The target is an AMP-binding enzyme from Mycobacteriaceae.

Target sequence: EQVKIRGYRIELGEIRSALAGLDGIEQAAVIAREDSPGDKRLVGYVTESVTGAADPADIRARLGQRLPAYMVPAAVVVLDALPLTVNGKLNVRALPAPEYIEREKYCAP

Starting minibinder: SREARIAAAEAELRERNYALFRRARAARGEGLAAYRRLVAEYRRIVEDHLARLRRIGMSEEELAEKRRILLEEDLPRAFRKMVEDLRRQQ

This is the structural model for those sequences.
Amino acid sequence: EQVKIRGYRIELGEIRSALAGLDGIEQAAVIAREDSPGDKRLVGYVTESVTGAADPADIRARLGQRLPAYMVPAAVVVLDALPLTVNGKLNVRALPAPEYIEREKYCAP
Amino acid sequence: SREARIAAAEAELRERNYALFRRARAARGEGLAAYRRLVAEYRRIVEDHLARLRRIGMSEEELAEKRRILLEEDLPRAFRKMVEDLRRQQ
């Protein structure tokens, strides 16, 4: 599946495969989310093989060593399990919104 | 509350394991001494965690099951790559 973000055509499967190949990750999914209008961002969702194996910051750094910067998800969320539909497909609607890097934190009171 | 204290203990376990596993990945290929040192640290992290859960009031039966999972199931899985490194080095 391909999406377009900031002028780049991005193959989500390539990112998912890179995530799934990292030590400590059992399952991975990647979607493009638009939690604010006009602001599409890549988000990775992973389950970990053992407690503490999937550090989101470390995962993003390790992906950056393997993928171009524009393909690295803006956030990585660790879940106990990937939510599935009754058909066994990823239930995108059940995926939680991540906590993105605050763009306004410097200006907040 | 009891639930808040357990959640805090789990969060600390996770943070300590984050740091440990970063060091384990950086130590890939450094040999048996590095492996033994990292496994010993993992075991210490597990025992500290279980001691904290005991102080919170977790039963000995529940603690024994958690110890079994963390040391007998999770430990080998967590260090599988380093063991593979050691086998290749002969």
């Amino acid at each position: 599946e391909q999406v377009k973000i900031r002028g780049y055509r991005i193959e989500l499967g390539e990112i998912r495969s890179a995530l799934a190949g990292l030590d400590g990750i059992e399952q991975a999914a990647v979607i493009a989310r638009e939690d604010s209008p006009g602001d599409k961002r890549l988000v990775g969702y992973v389950t970990e093989s053992v407690t503490g194996a999937a550090d989101p910051a470390d995962i993003r750094a390790r992906l950056g060593q393997r993928l171009p910067a524009y393909m690295v998800p803006a956030a990585v969320v660790v879940l106990d399990a990937l939510p599935l539909t009754v058909n066994g497909k990823l239930n995108v609607r059940a995926l939680p919104a991540p906590e993105y890097i605050e763009r306004e934190k410097y200006c907040a009171p | 509350s009891r639930e808040a204290r357990i959640a805090a203990a789990e969060a600390e376990l996770r943070e300590r394991n984050y740091a440990l596993f970063r060091r384990a990945r950086a130590a890939r290929g450094e040999g048996l001494a590095a492996y033994r040192r990292l496994v010993a640290e993992y075991r210490r992290i597990v025992e500290d965690h279980l001691a904290r859960l005991r102080r919170i009031g977790m039963s000995e039966e529940e603690l024994a099951e958690k110890r079994r999972i963390l040391l007998e199931e999770d430990l080998p899985r967590a260090f599988r790559k380093m063991v593979e490194d050691l086998r290749r080095q002969q």

All structures and outcomes here are computational predictions, and none has been confirmed by measurement.

## Round 1: Tyr18

What does Tyr18→Trp, in the binder's first helix, do to the starting design?

Prediction: It ranks lower, so the start remains the reference, the best design so far. Tyrosine rests against target Gly52 and Asp55. Tryptophan keeps both contacts, reaches target Pro56 and hydrogen-bonds to the Gly52 backbone. These gains do not explain the setback.

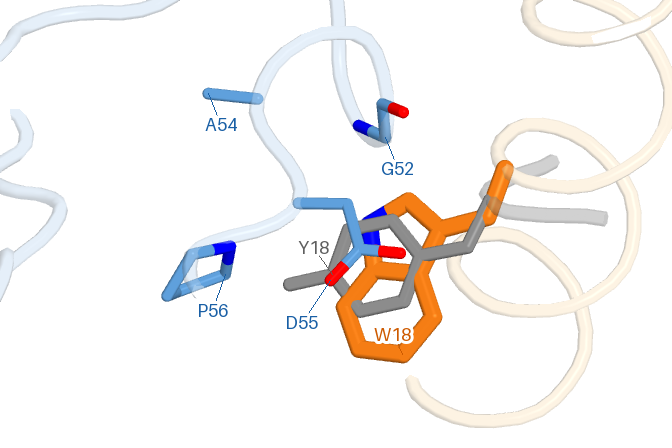
Tyr18→Trp, with the old side chain gray, the new one orange, and target Gly52, Ala54, Asp55 and Pro56 blue. These views use one predicted model apiece and draw its polar contacts as dashes; a bond that most other predictions lack is treated as absent in the text.

## Round 2: Ala8

Does adding a charge to helix 1 with Ala8→Arg matter?

Prediction: The edit is predicted to be tolerated, ranking about level with the reference, and is not kept. Neither side chain makes lasting contact with the target.

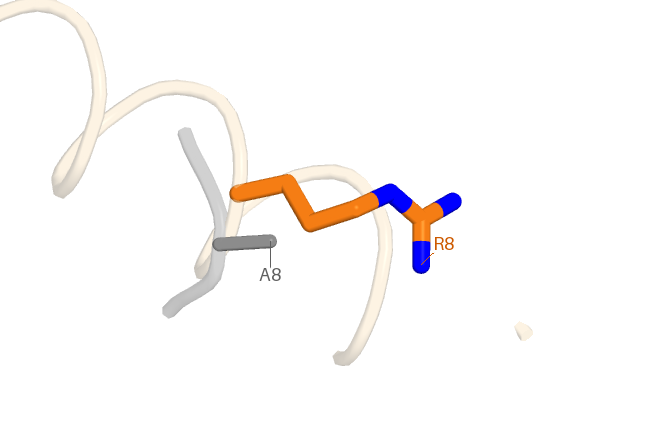
Ala8→Arg, with no target residue near enough to draw.

## Round 3: Arg14 and Ala78

What comes of pairing Arg14→Leu in helix 1 with Ala78→Gly in helix 3?

Prediction: The pair comes out far behind, with no reliable placement on the target. Leucine cannot reproduce arginine's salt bridge to target Glu48. Alanine only grazes target Val50, but glycine may loosen the helix. Either edit could be responsible.

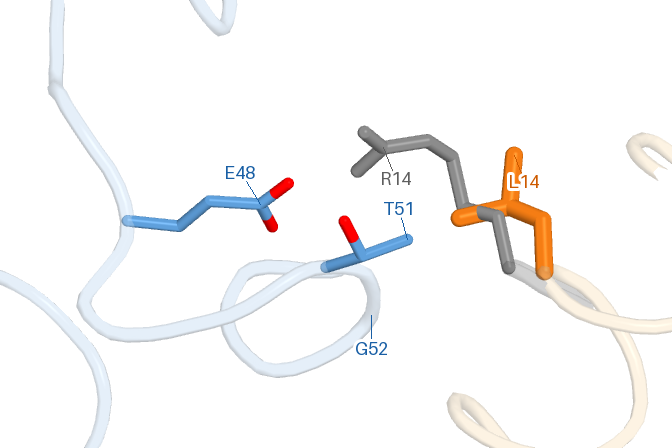
Arg14→Leu beside target Glu48, Thr51 and Gly52.

## Round 4: Asp74

How does Asp74→Glu, a longer acid in helix 3, fare?

Prediction: It is predicted to boost binding and becomes the reference. Both acids lie against target Val50, but glutamate also hydrogen-bonds to the backbone and side chain of target Thr51. Its extra methylene probably supplies the reach.

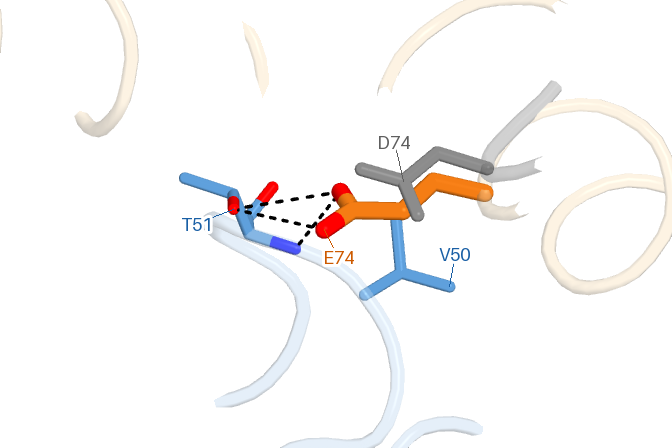
Asp74→Glu beside target Val50 and Thr51.

## Round 5: Ala19

What happens with Ala19→Pro in helix 1?

Prediction: The ranking is about unchanged, and alanine stays. Neither residue steadily touches the target, while binder Arg14 gains contact with target Gly52. Proline often disrupts helices, but no clear penalty appears here.

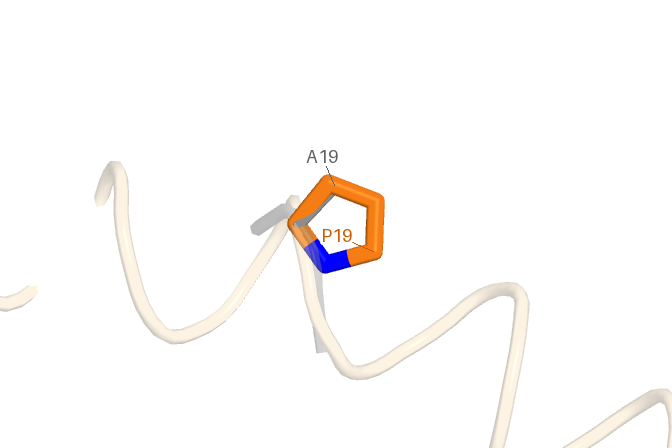
Ala19→Pro, with no target residue within drawing distance.

## Round 6: Tyr18 and Glu74

What if Tyr18→Val and Glu74→Ser shorten side chains in helices 1 and 3?

Prediction: The variant ranks lower. Valine keeps contact with target Gly52 but loses Asp55. Serine still touches target Val50, but trades the hydrogen bonds to Thr51 for one to the Ser49 backbone. Binder Lys81 also loses its salt bridge to target Asp23. These losses may outweigh gains elsewhere, though neither edit is isolated.

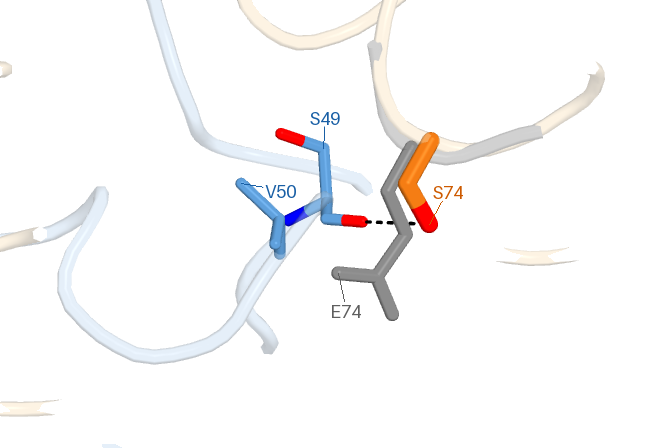
Glu74→Ser near target Ser49 and Val50, with the old binder overlaid on the new pose.

## Round 7: Asn17 and Arg25

How do Asn17→His and Arg25→Ile, both in helix 1, affect the design?

Prediction: Together they are predicted to be very damaging, and no dependable complex emerges. Asparagine hydrogen-bonds to the backbone of target Thr51, and arginine pairs with target Asp58. A ring may fit the first site poorly, and isoleucine has no charge for the second.

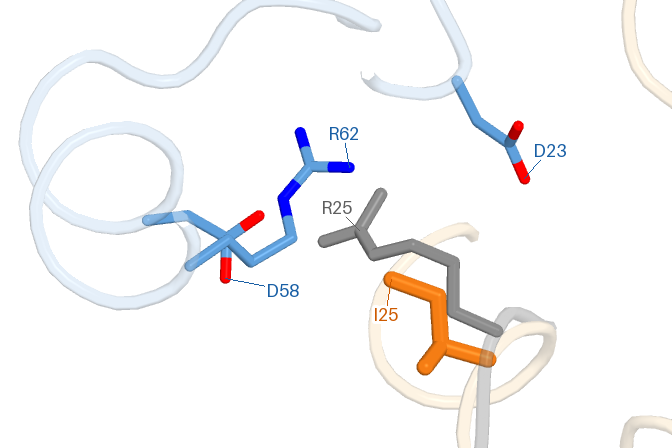
Arg25→Ile overlaid on the earlier pose, near target Asp23, Asp58 and Arg62.

## Round 8: Arg22 and Arg25

What follows when Arg22→Ile and Arg25→Phe make helix 1 more hydrophobic?

Prediction: The design ranks far lower and cannot be confidently positioned. The arginines form salt bridges with target Asp55 and Asp58, respectively. Removing both probably leaves this acidic patch without suitable partners.

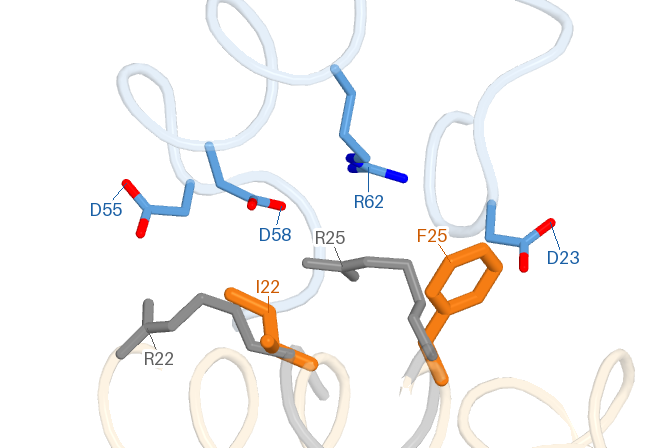
Arg22→Ile and Arg25→Phe overlaid on the earlier pose, near target Asp23, Asp55, Asp58 and Arg62.

## Round 9: Ile6 and Tyr18

What is the result of combining Ile6→Ala with Tyr18→Trp in helix 1?

Prediction: The combination comes out ahead, and both edits enter the reference. Position 6 has no steady target contact before or after. Like tyrosine, tryptophan lies against target Asp55, while packing on target Gly52 gives way to a hydrogen bond between backbones.

The binder also shifts. Its Phe21 leaves target Gly52 and meets Asp23 and Gly24, its Arg25 eases away from the like charge of target Arg62, and its Glu74 loses the bond to the target's Thr51 backbone. Since Tyr18→Trp alone ranks lower in round 1, the benefit may depend on Ala6, Glu74 or both in the binder.

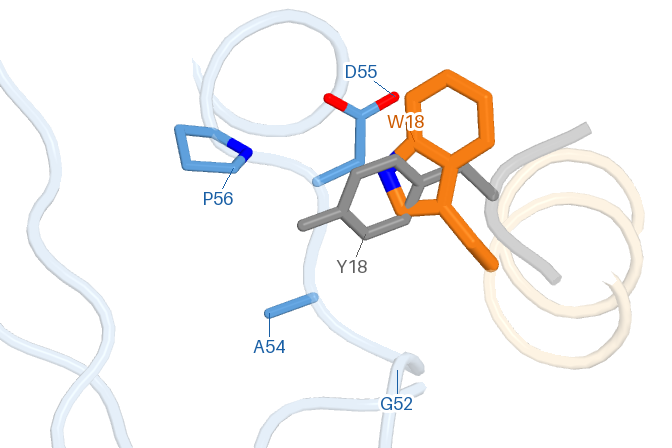
Tyr18→Trp among target Gly52, Ala54, Asp55 and Pro56.

## Round 10: Asn17

What does Asn17→Val do on its own?

Prediction: It is predicted to diminish binding sharply, leaving the bound arrangement uncertain. Asparagine touches target Gly52 and hydrogen-bonds to the Thr51 backbone. Valine's nonpolar side chain cannot make that bond, a likely cause of the drop.

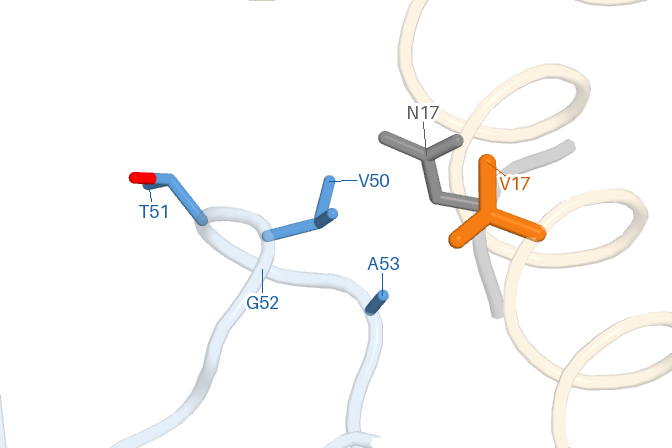
Asn17→Val beside target Val50, Thr51, Gly52 and Ala53.

## Round 11: Ala78

How does the design respond to Ala78→Ile in helix 3?

Prediction: It falls far behind, with no convincing fit to the target. In the reference, alanine's methyl group sits against target Val50. A larger, branched side chain probably crowds this spot.

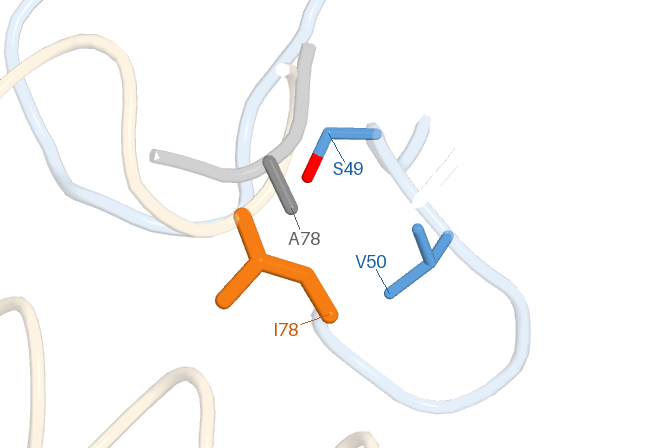
Ala78→Ile overlaid on the earlier pose, near target Ser49 and Val50.

## Round 12: Asn17

What about Asn17→Gln, which keeps the amide and adds a methylene?

Prediction: It ranks far lower and yields no reliable complex. An amide alone is apparently insufficient. Together with the valine and histidine variants, this suggests that bonding to the backbone of target Thr51 depends on asparagine's length and shape as well as its polarity.

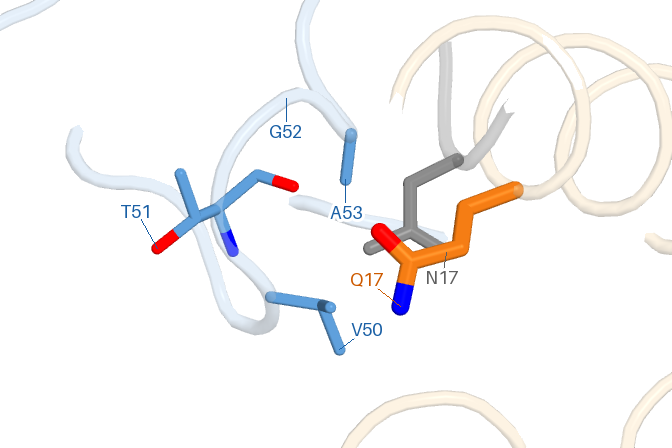
Asn17→Gln next to target Val50, Thr51, Gly52 and Ala53.

## Round 13: Trp18 and Phe21

What if Trp18→Met and Phe21→Leu replace two aromatic residues in helix 1?

Prediction: The pair is predicted to be highly damaging. The binder shifts, and methionine touches target Gly52 and Asp55 without the backbone hydrogen bond. Leucine retains target Ala53 but loses Asp23, Gly24 and Val50. Phenylalanine's broad ring may be needed to span these two target loops, although the edits' effects cannot be separated.

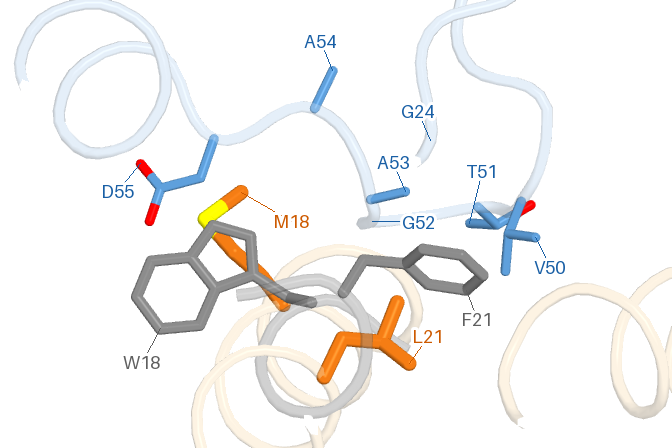
Trp18→Met and Phe21→Leu with target Gly24 and the stretch from Val50 to Asp55.

## Round 14: Lys81

Where does Lys81→Phe in helix 3 leave the design?

Prediction: It comes out far behind the reference. Lysine touches target Gly21 and hydrogen-bonds to the backbones of target Ala20, Leu22 and Ile25, probably offering its amine to their carbonyl oxygens. A phenyl ring cannot do this, and it finds no steady contact as the binder shifts.

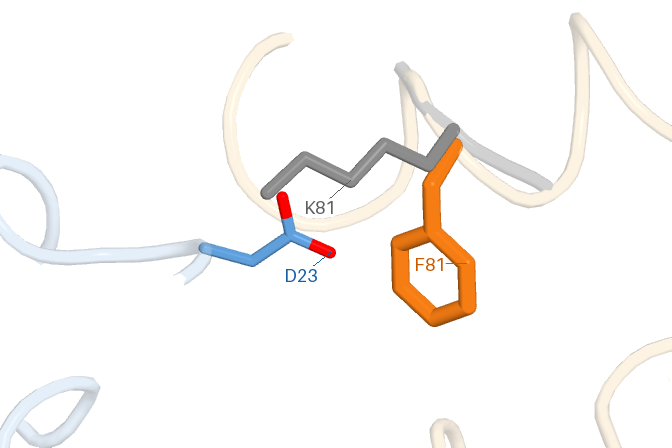
Lys81→Phe near target Asp23, with the old binder overlaid on the new pose.

## Round 15: Arg77 and Arg80

How do Arg77→Ile and Arg80→Lys in helix 3 compare with the reference?

Prediction: They are predicted to diminish binding. Isoleucine touches target Val50 but gives up arginine's contact with Glu26 and hydrogen bond to the Ser49 backbone. Lysine, though still positive, loses the salt bridge to target Glu26, perhaps through shorter reach. The binder also moves, further obscuring each edit's share.

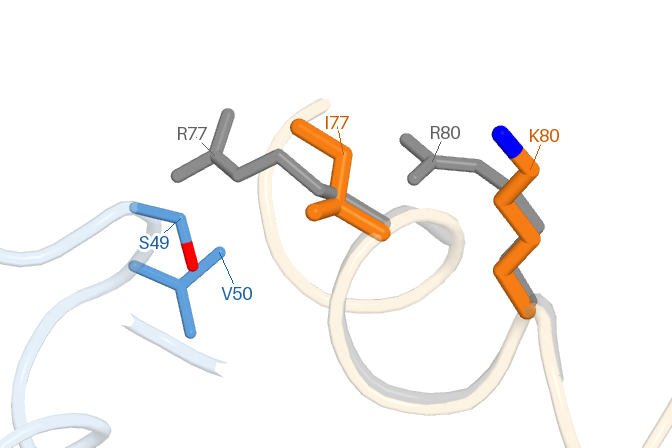
Arg77→Ile and Arg80→Lys near target Ser49 and Val50, with the old binder overlaid on the new pose.

## Round 16: Arg28 and Arg77

What do Arg28→Phe in a binder loop and Arg77→Tyr in helix 3 bring?

Prediction: The variant ranks far lower, with its position on the target unresolved. Binder Arg28 pairs with target Asp23 and hydrogen-bonds to the Gly21 backbone, while binder Arg77 engages target Glu26 and Ser49. Uncharged rings are probably poor substitutes beside these acids.

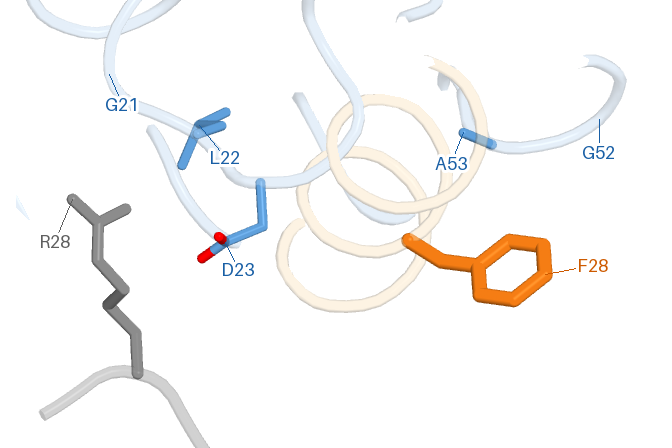
Arg28→Phe overlaid on the earlier pose, near target Gly21, Leu22, Asp23, Gly52 and Ala53.

## What does this target want from a binder?

The best design comes from round 9. It carries Ile6→Ala, Tyr18→Trp and Asp74→Glu, and comes out far ahead of the start in the prediction.

Final sequence: SREARAAAAEAELRERNWALFRRARAARGEGLAAYRRLVAEYRRIVEDHLARLRRIGMSEEELAEKRRILLEEELPRAFRKMVEDLRRQQ

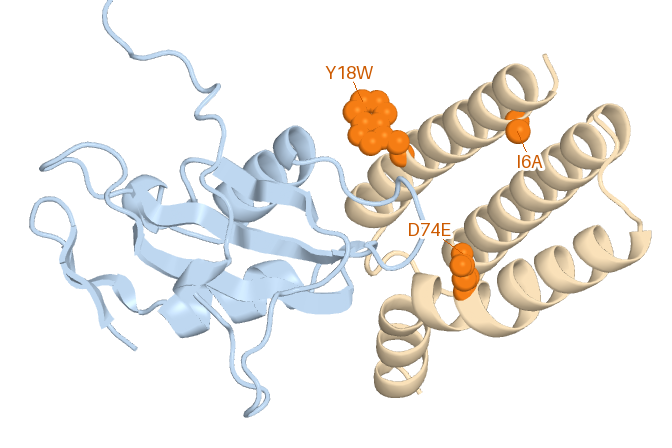
The final complex, with the target pale blue, the binder pale orange and side chains that differ from the start as orange spheres.

The predictions favor a close fit around the target loop from Ser49 to Asp55. On the binder, that means asparagine at 17 for backbone hydrogen bonding, aromatic residues at 18 and 21, and a small alanine at 78. Glutamate is preferred to aspartate at 74, although only its contact with target Val50 persists in the final model. Tryptophan at 18 comes out ahead only alongside the other retained edits.

Around this center, the predictions favor positive side chains. Binder arginines 14, 22, 25, 28 and 80 pair with target Glu48, Asp55, Asp58, Asp23 and Glu26, respectively, while binder Arg77 and Lys81 hydrogen-bond to the target backbone. The evidence for the arginines comes from paired edits, so their individual importance is uncertain.

The predictions argue against replacing these charged residues with hydrophobic ones, altering binder Asn17, adding bulk at binder position 78, or removing both aromatic residues together.